# Editing a nanobody against a Pseudomonas DUF1652 protein

The target, a DUF1652 domain-containing protein from Pseudomonas: MFLSALELRNIVESSFLPKRCQCTLSPDLSMTVKVYSDNETDHLDLCVTGIDAHRLNGCREINHLIAELRTDLEHKTHSQLLSPKSKAH

The starting nanobody, numbered sequentially: DVQLVESGGGLVHPGGSLRLSCAASGRTSSIDKMGWFRQAPGKDREFVAAISWRFGGLYYADSVQGRFTISRDNDKNSVYLQMNSLKPEDTAVYYCAASENRRLFIGPSLADYWGRGTQVTVSS

The predicted pose of the binder on its target:
Amino acid sequence: MFLSALELRNIVESSFLPKRCQCTLSPDLSMTVKVYSDNETDHLDLCVTGIDAHRLNGCREINHLIAELRTDLEHKTHSQLLSPKSKAH
Amino acid sequence: DVQLVESGGGLVHPGGSLRLSCAASGRTSSIDKMGWFRQAPGKDREFVAAISWRFGGLYYADSVQGRFTISRDNDKNSVYLQMNSLKPEDTAVYYCAASENRRLFIGPSLADYWGRGTQVTVSS
């Protein structure tokens, strides 16, 4: 692997600070990323499982994953902004 | 462009299981995520589950976590929704959806393509 499991976990988890993030990596290189709500203990804003970590072979691939996850987090936390206030179509 | 065809809906008793299938055809190379939404009578269409094409990441709504499993066929542009421990509140029309961008489609306005839907009814 390009990085150790610990190094990959640290990069992913630190990418979401100040939000609490837990990244776990199983022996079969299946990765889970949990990003917690700022306001509620143990409430998840994002939970993604089954990420194929053997495809994270370099900084470019890791940056693409983090960008995708940040985009997913932004849409999850802003879903109210896409509802009734968007009536100007 | 992209056509999505659902199958596998039906009537099942509470606690039962169903497996939905969605086949994508056409210009499928642009698809980034595929997944499922559902719409119960009188309610808004809501997100159920999705899978990312690029990294294989799996996304579930809280209401189905642990009961539903989304998967894809390695050889085909198909996704499956295995629905276990079904409850009456799971009764809805289930829609296959696909997106070309790298965003989780939280609301229906974010999906680029839709299937016709398949009815799932959970009733005693």

Structures and binding effects here are computed from models of the interface, not measured.

## 1. Mutant F55L

Problem: The starting nanobody is the template, the best design so far. Its CDR2 residue F55 pairs backbones with target D52 and rests against L56, H64 and L65. What does F55L do?

Solution: The mutant is a poorer predicted binder, with no reliable pose. Leucine may be too small to replace the ring.

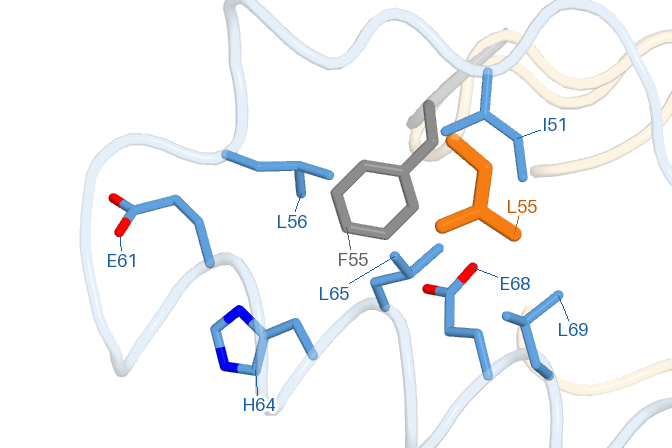
F55L near target L56, H64 and L65, with the old side chain gray, the new one orange and target residues blue. In every panel, a dashed line is a polar contact in that particular model; some don't hold up in repeat predictions, and the text doesn't count them.

## 2. Mutant G56I

Problem: Binder G56, in CDR2, grazes target T49 and G50. How does G56I fare?

Solution: It comes out behind in the prediction and cannot be placed confidently. A branched side chain may crowd the loop or restrict its backbone.

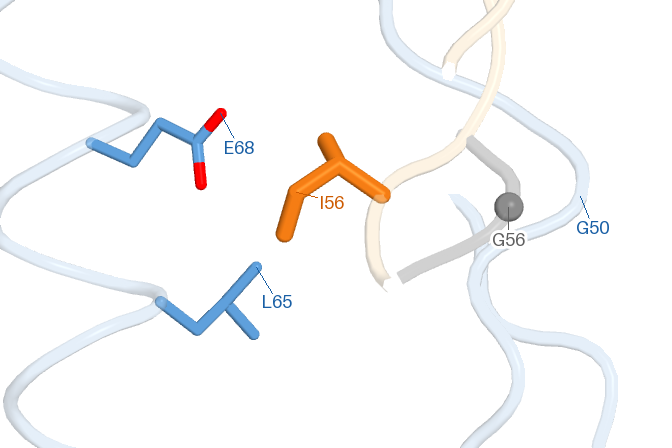
G56I near target G50, L65 and E68.

## 3. Mutant Y59S, L104Y

Problem: Binder Y59 (CDR2) lies against target V48 and D72, hydrogen bonding to the latter; L104 (CDR3) also touches D72. What follows from Y59S with L104Y?

Solution: Predicted binding is about level, so the template stays. In a shifted pose, S59 only brushes target C47 and V48, and Y104 finds no lasting partner. Binder L58 loses its packing against T49, while F55 gains target E68, perhaps compensating.

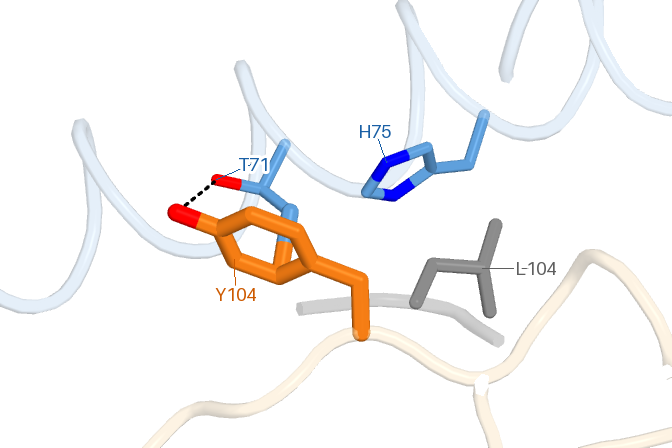
L104Y near target T71 and H75, with the old binder overlaid on the new pose.

## 4. Mutant L58P

Problem: Binder L58, in CDR2, leans on target T49 and shares a backbone hydrogen bond with it. What about L58P?

Solution: This is a poorer predicted binder, lacking a dependable pose. Proline has no amide hydrogen and probably disrupts pairing with the target's strand.

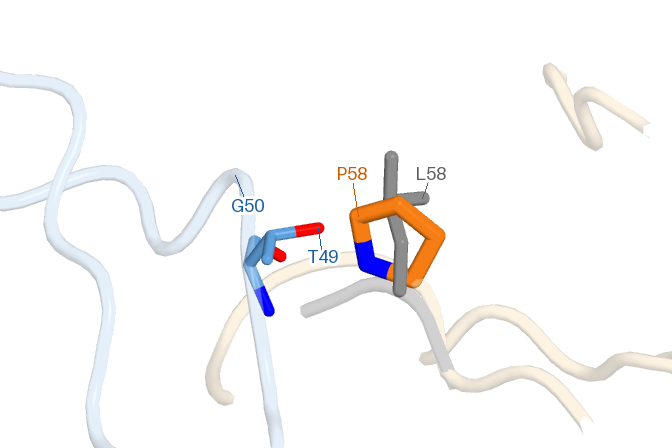
L58P near target T49 and G50, overlaid on the template's pose.

## 5. Mutant G57D

Problem: Binder G57, in CDR2, skims the target's strand from V48 to I51. What does G57D do?

Solution: The mutant falls behind in the prediction, its placement uncertain. This largely nonpolar spot may have little room for a charged side chain.

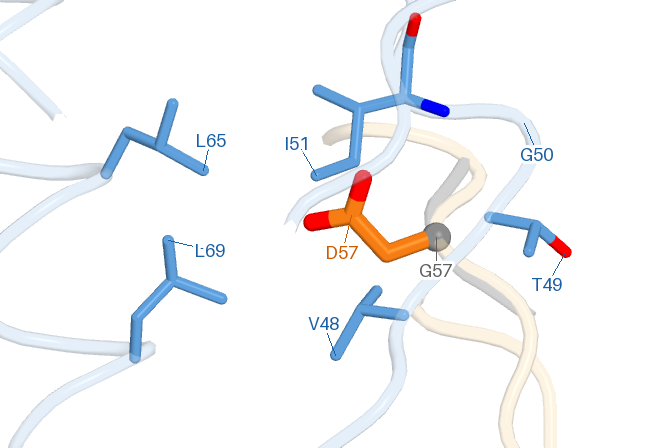
G57D near target V48, I51 and L65, overlaid on the template's pose.

## 6. Mutant F55A

Problem: Binder F55 sits against target L56, H64 and L65. How does F55A compare?

Solution: It is a poorer predicted binder, and no trustworthy pose emerges. A methyl group probably leaves this hydrophobic patch unfilled.

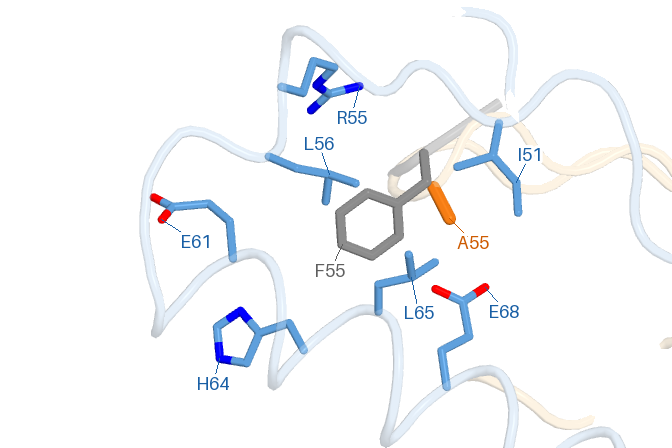
F55A near target L56, H64 and L65, overlaid on the template's pose.

## 7. Mutant F55T, G57K

Problem: Binder F55 covers the target's L56 and L65, and G57 skirts its strand. What happens with F55T and G57K?

Solution: The pair comes out behind in the prediction, without a convincing pose. Losing the ring or crowding the strand could each be responsible.

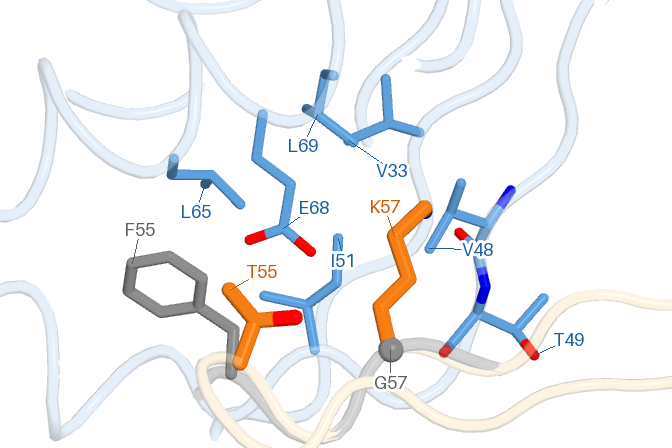
F55T and G57K near target V48, I51 and L65, overlaid on the template's pose.

## 8. Mutant I106T

Problem: Binder I106, in CDR3, rests against target K76. What does I106T change?

Solution: The prediction hardly moves, and the template stays. T106 merely grazes target H75, suggesting that the K76 contact contributes little here.

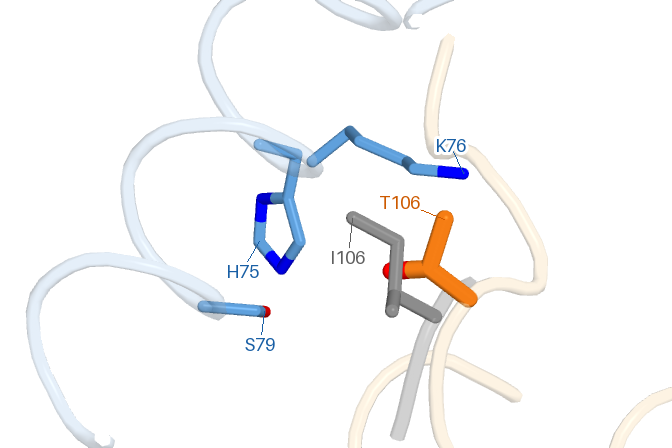
I106T near target H75 and K76.

## 9. Mutant K33H, L58I, Y59F

Problem: Binder K33 (CDR1) forms salt bridges with target E68 and D72, L58 pairs with T49, and Y59 hydrogen bonds to D72. How do K33H, L58I and Y59F fare together?

Solution: They give a poorer predicted binder with no settled pose. Losing both charge and hydroxyl beside the target's acids may hurt, but no edit is isolated.

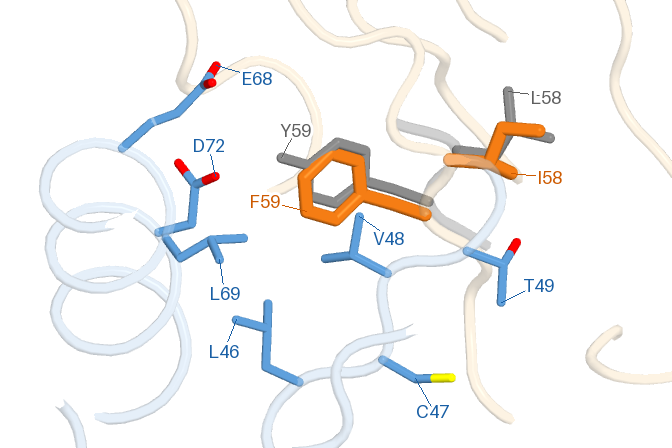
Y59F and L58I near target V48, T49 and D72.

## 10. Mutant L58K

Problem: Binder L58 meets target T49 through both packing and a backbone bond. What does L58K do?

Solution: It comes out ahead in the prediction and becomes the template. K58 keeps the backbone bond but not the packing, and binder R54 loses its backbone bond to target R55. These contacts do not explain the gain.

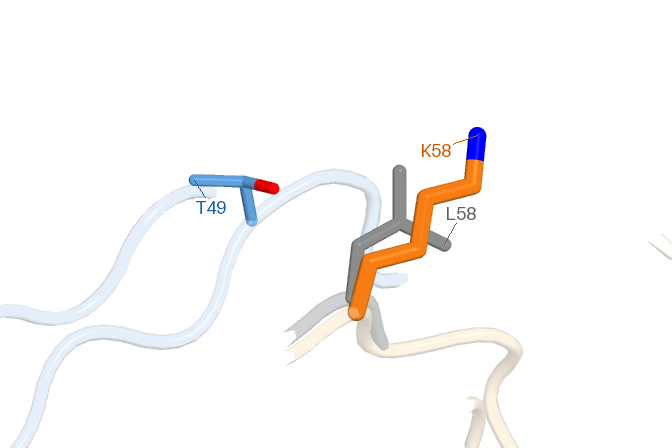
L58K beside target T49.

## 11. Mutant Y59W

Problem: Binder Y59 now lies against target L46, V48 and D72, hydrogen bonding to D72. What about Y59W?

Solution: This is a far poorer predicted binder. The pose moves, and W59 retains only packing against D72. Binder R54 trades target H64 for R55. The larger ring probably fits badly between strand and helix.

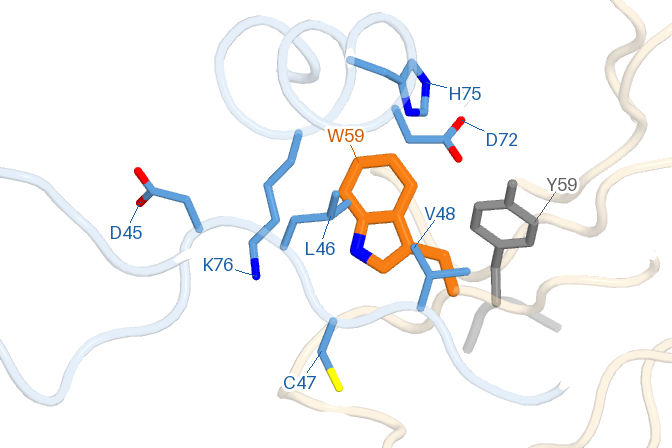
Y59W near target L46, V48 and D72.

## 12. Mutant S52K, R102P

Problem: Binder S52 (CDR2) hydrogen bonds to target E68, while R102 (CDR3) brushes A67, E68, T71 and D72. What follows from S52K with R102P?

Solution: The mutant is a better predicted binder and the new template. K52 lies along E68 and forms a salt bridge with D72, while binder K33 loses its bridges. P102 has no lasting contact, and binder F55 gains target R55 and E61. K52 may serve the acidic helix better, though the edits are not tested separately.

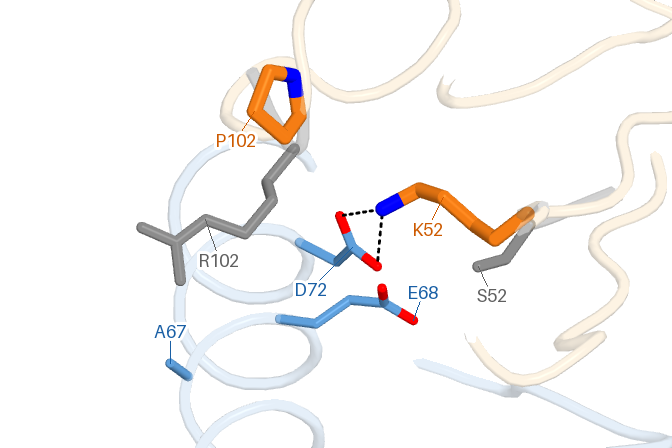
S52K and R102P near target A67, E68 and D72.

## 13. Mutant R54L, P108F

Problem: Binder R54 (CDR2) again has its backbone bond to target R55, and both touches and hydrogen bonds to H64. P108 (CDR3) has no regular partner. What do R54L and P108F do?

Solution: They come out behind in the prediction. L54 keeps R55 and the H64 packing but loses the H64 hydrogen bond, and F108 finds no partner. Binder F55 loses target E61, and binder D32 nears the like-charged E68. The lost arginine may matter, but either edit could be responsible.

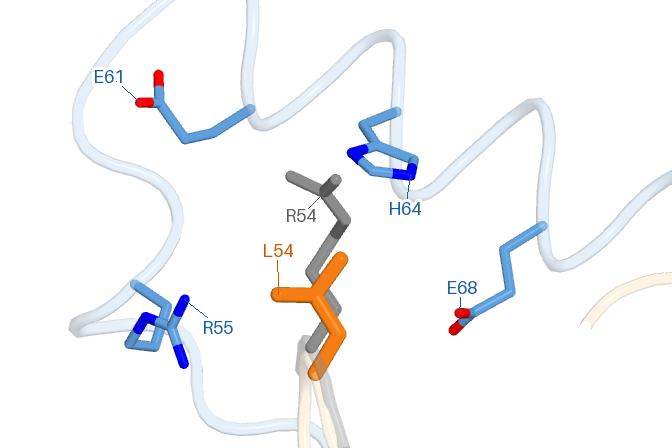
R54L near target R55, E61 and H64.

## 14. Mutant R103L, G107F, P108E

Problem: In CDR3, R103 grazes target T71 and H75, while G107 and P108 make no consistent contact. How do R103L, G107F and P108E fare?

Solution: This better predicted binder becomes the template. In an altered pose, F107 meets target H75 and K76, E108 meets H75, and binder F105 reaches T71. L103 has no stable partner. Broader coverage of the helix probably helps, though the credit cannot be divided.

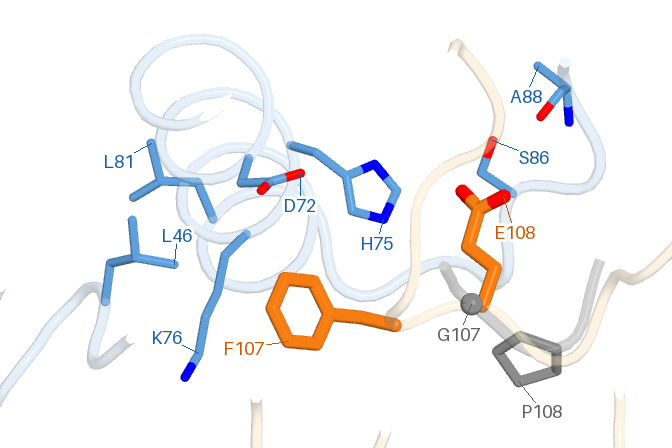
G107F and P108E near target H75 and K76.

## 15. Mutant K33R

Problem: Binder K33 now has no lasting target contact. What does K33R do?

Solution: It trails the template in the prediction. R33 forms a salt bridge with target D72, but the pose shifts. Binder Y59 loses L46, V48 and its D72 hydrogen bond, and binder D32 approaches the like-charged E68. These costs apparently outweigh the bridge and binder L104's new contacts with D72 and H75.

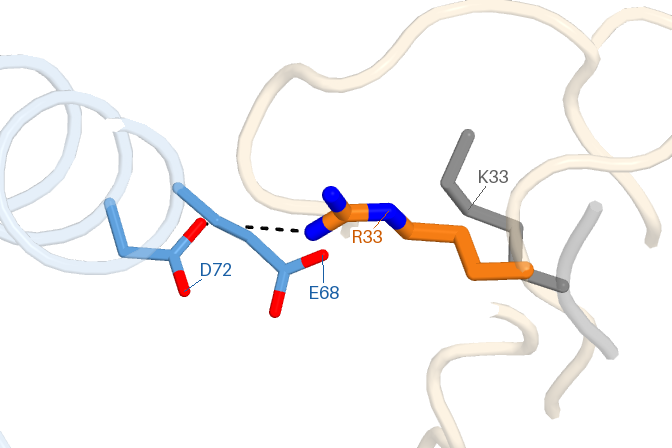
K33R near target E68 and D72.

## 16. Mutant K58R, F105L, F107I

Problem: Binder K58 pairs with target T49, F105 touches T71 and H75, and F107 touches H75 and K76. What happens with K58R, F105L and F107I?

Solution: The result is a poorer predicted binder. R58 keeps the backbone bond, but L105, I107 and E108 lose hold of the helix as the pose shifts and binder L103 and L104 move in. Losing the rings is a plausible cause, though not isolated.

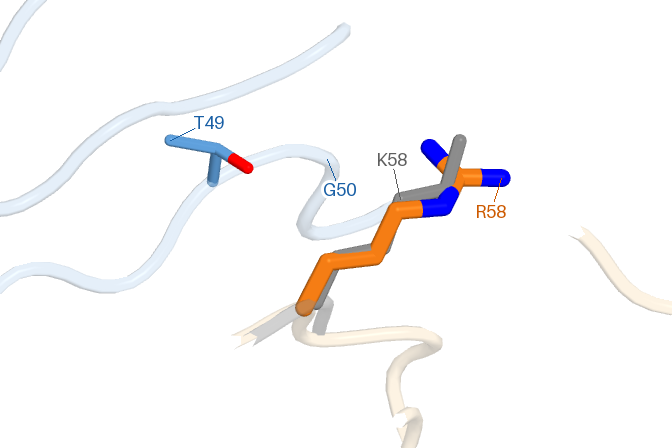
K58R near target T49 and G50.

## 17. Mutant F55L

Problem: Binder F55 now touches target L56, E61, H64 and L65, and pairs with D52. How does F55L fare on this template?

Solution: It comes out far behind in the prediction. L55 keeps D52 and L56 and gains I51, but leaves E61, H64 and L65. As the pose moves, binder G57 pairs with target G50, but K52 loses E68 and D72, and Y59 loses L46. The ring seems to anchor CDR2 against the helix.

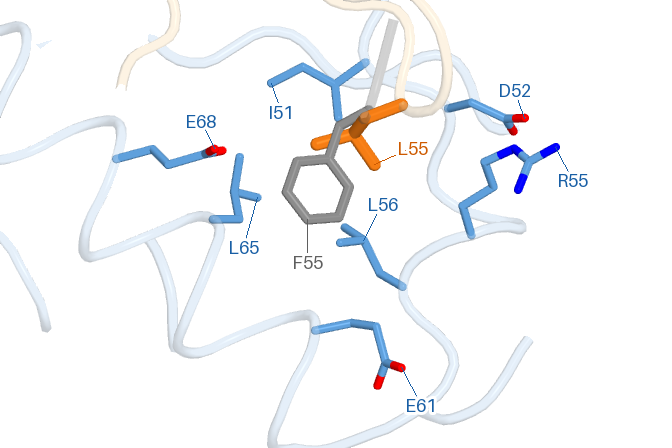
F55L near target I51, L56 and L65.

## 18. Mutant F105H

Problem: Binder F105, in CDR3, lies against target T71 and H75. What does F105H change?

Solution: Predicted binding is essentially unchanged, and the template stays. H105 keeps those contacts and adds packing and a hydrogen bond with target D72, while binder E108 loses H75. These changes may cancel.

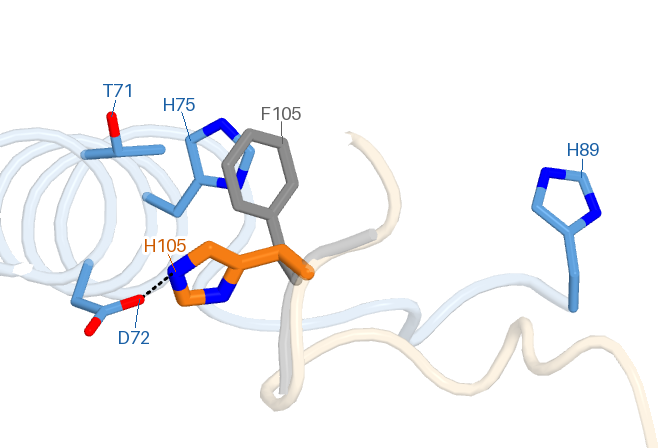
F105H near target T71, D72 and H75.

## The resulting design

Mutant 14 is the best overall, carrying S52K, L58K, R102P, R103L, G107F and P108E. It is a far better predicted binder than the start, with a moderately confident interface.

Its sequence: DVQLVESGGGLVHPGGSLRLSCAASGRTSSIDKMGWFRQAPGKDREFVAAIKWRFGGKYYADSVQGRFTISRDNDKNSVYLQMNSLKPEDTAVYYCAASENPLLFIFESLADYWGRGTQVTVSS

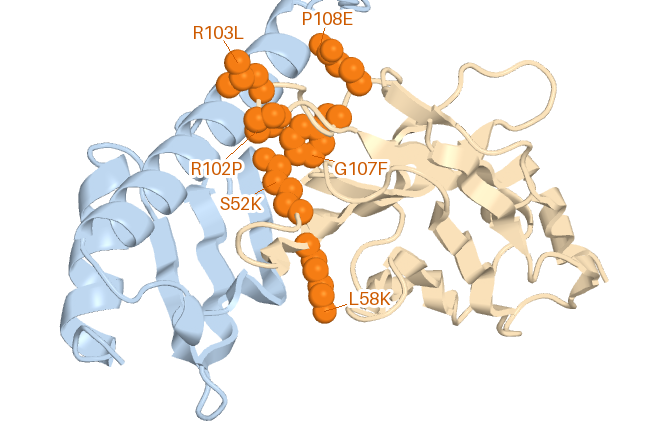
The final complex, target pale blue and binder pale orange, with side chains that differ from the start as orange spheres.

## What this target wants

The predictions favor a CDR2 that pairs backbones with target T49 and D52 and sets F55 against target L56, E61, H64 and L65. Lysine is preferred to leucine at binder 58. The best design also offers K52 to the acidic E68 and D72, and Y59 to L46, V48 and D72, although serine at 59 is tolerated alongside L104Y.

In CDR3, the favored arrangement lays rings over target T71, H75 and K76: phenylalanine or histidine at binder 105, and phenylalanine at 107, beside E108.

The predictions discourage smaller side chains at binder 55, replacing the glycines at 56 and 57, proline at 58, tryptophan at 59, and arginine at 33, whose salt bridge comes at the cost of established contacts.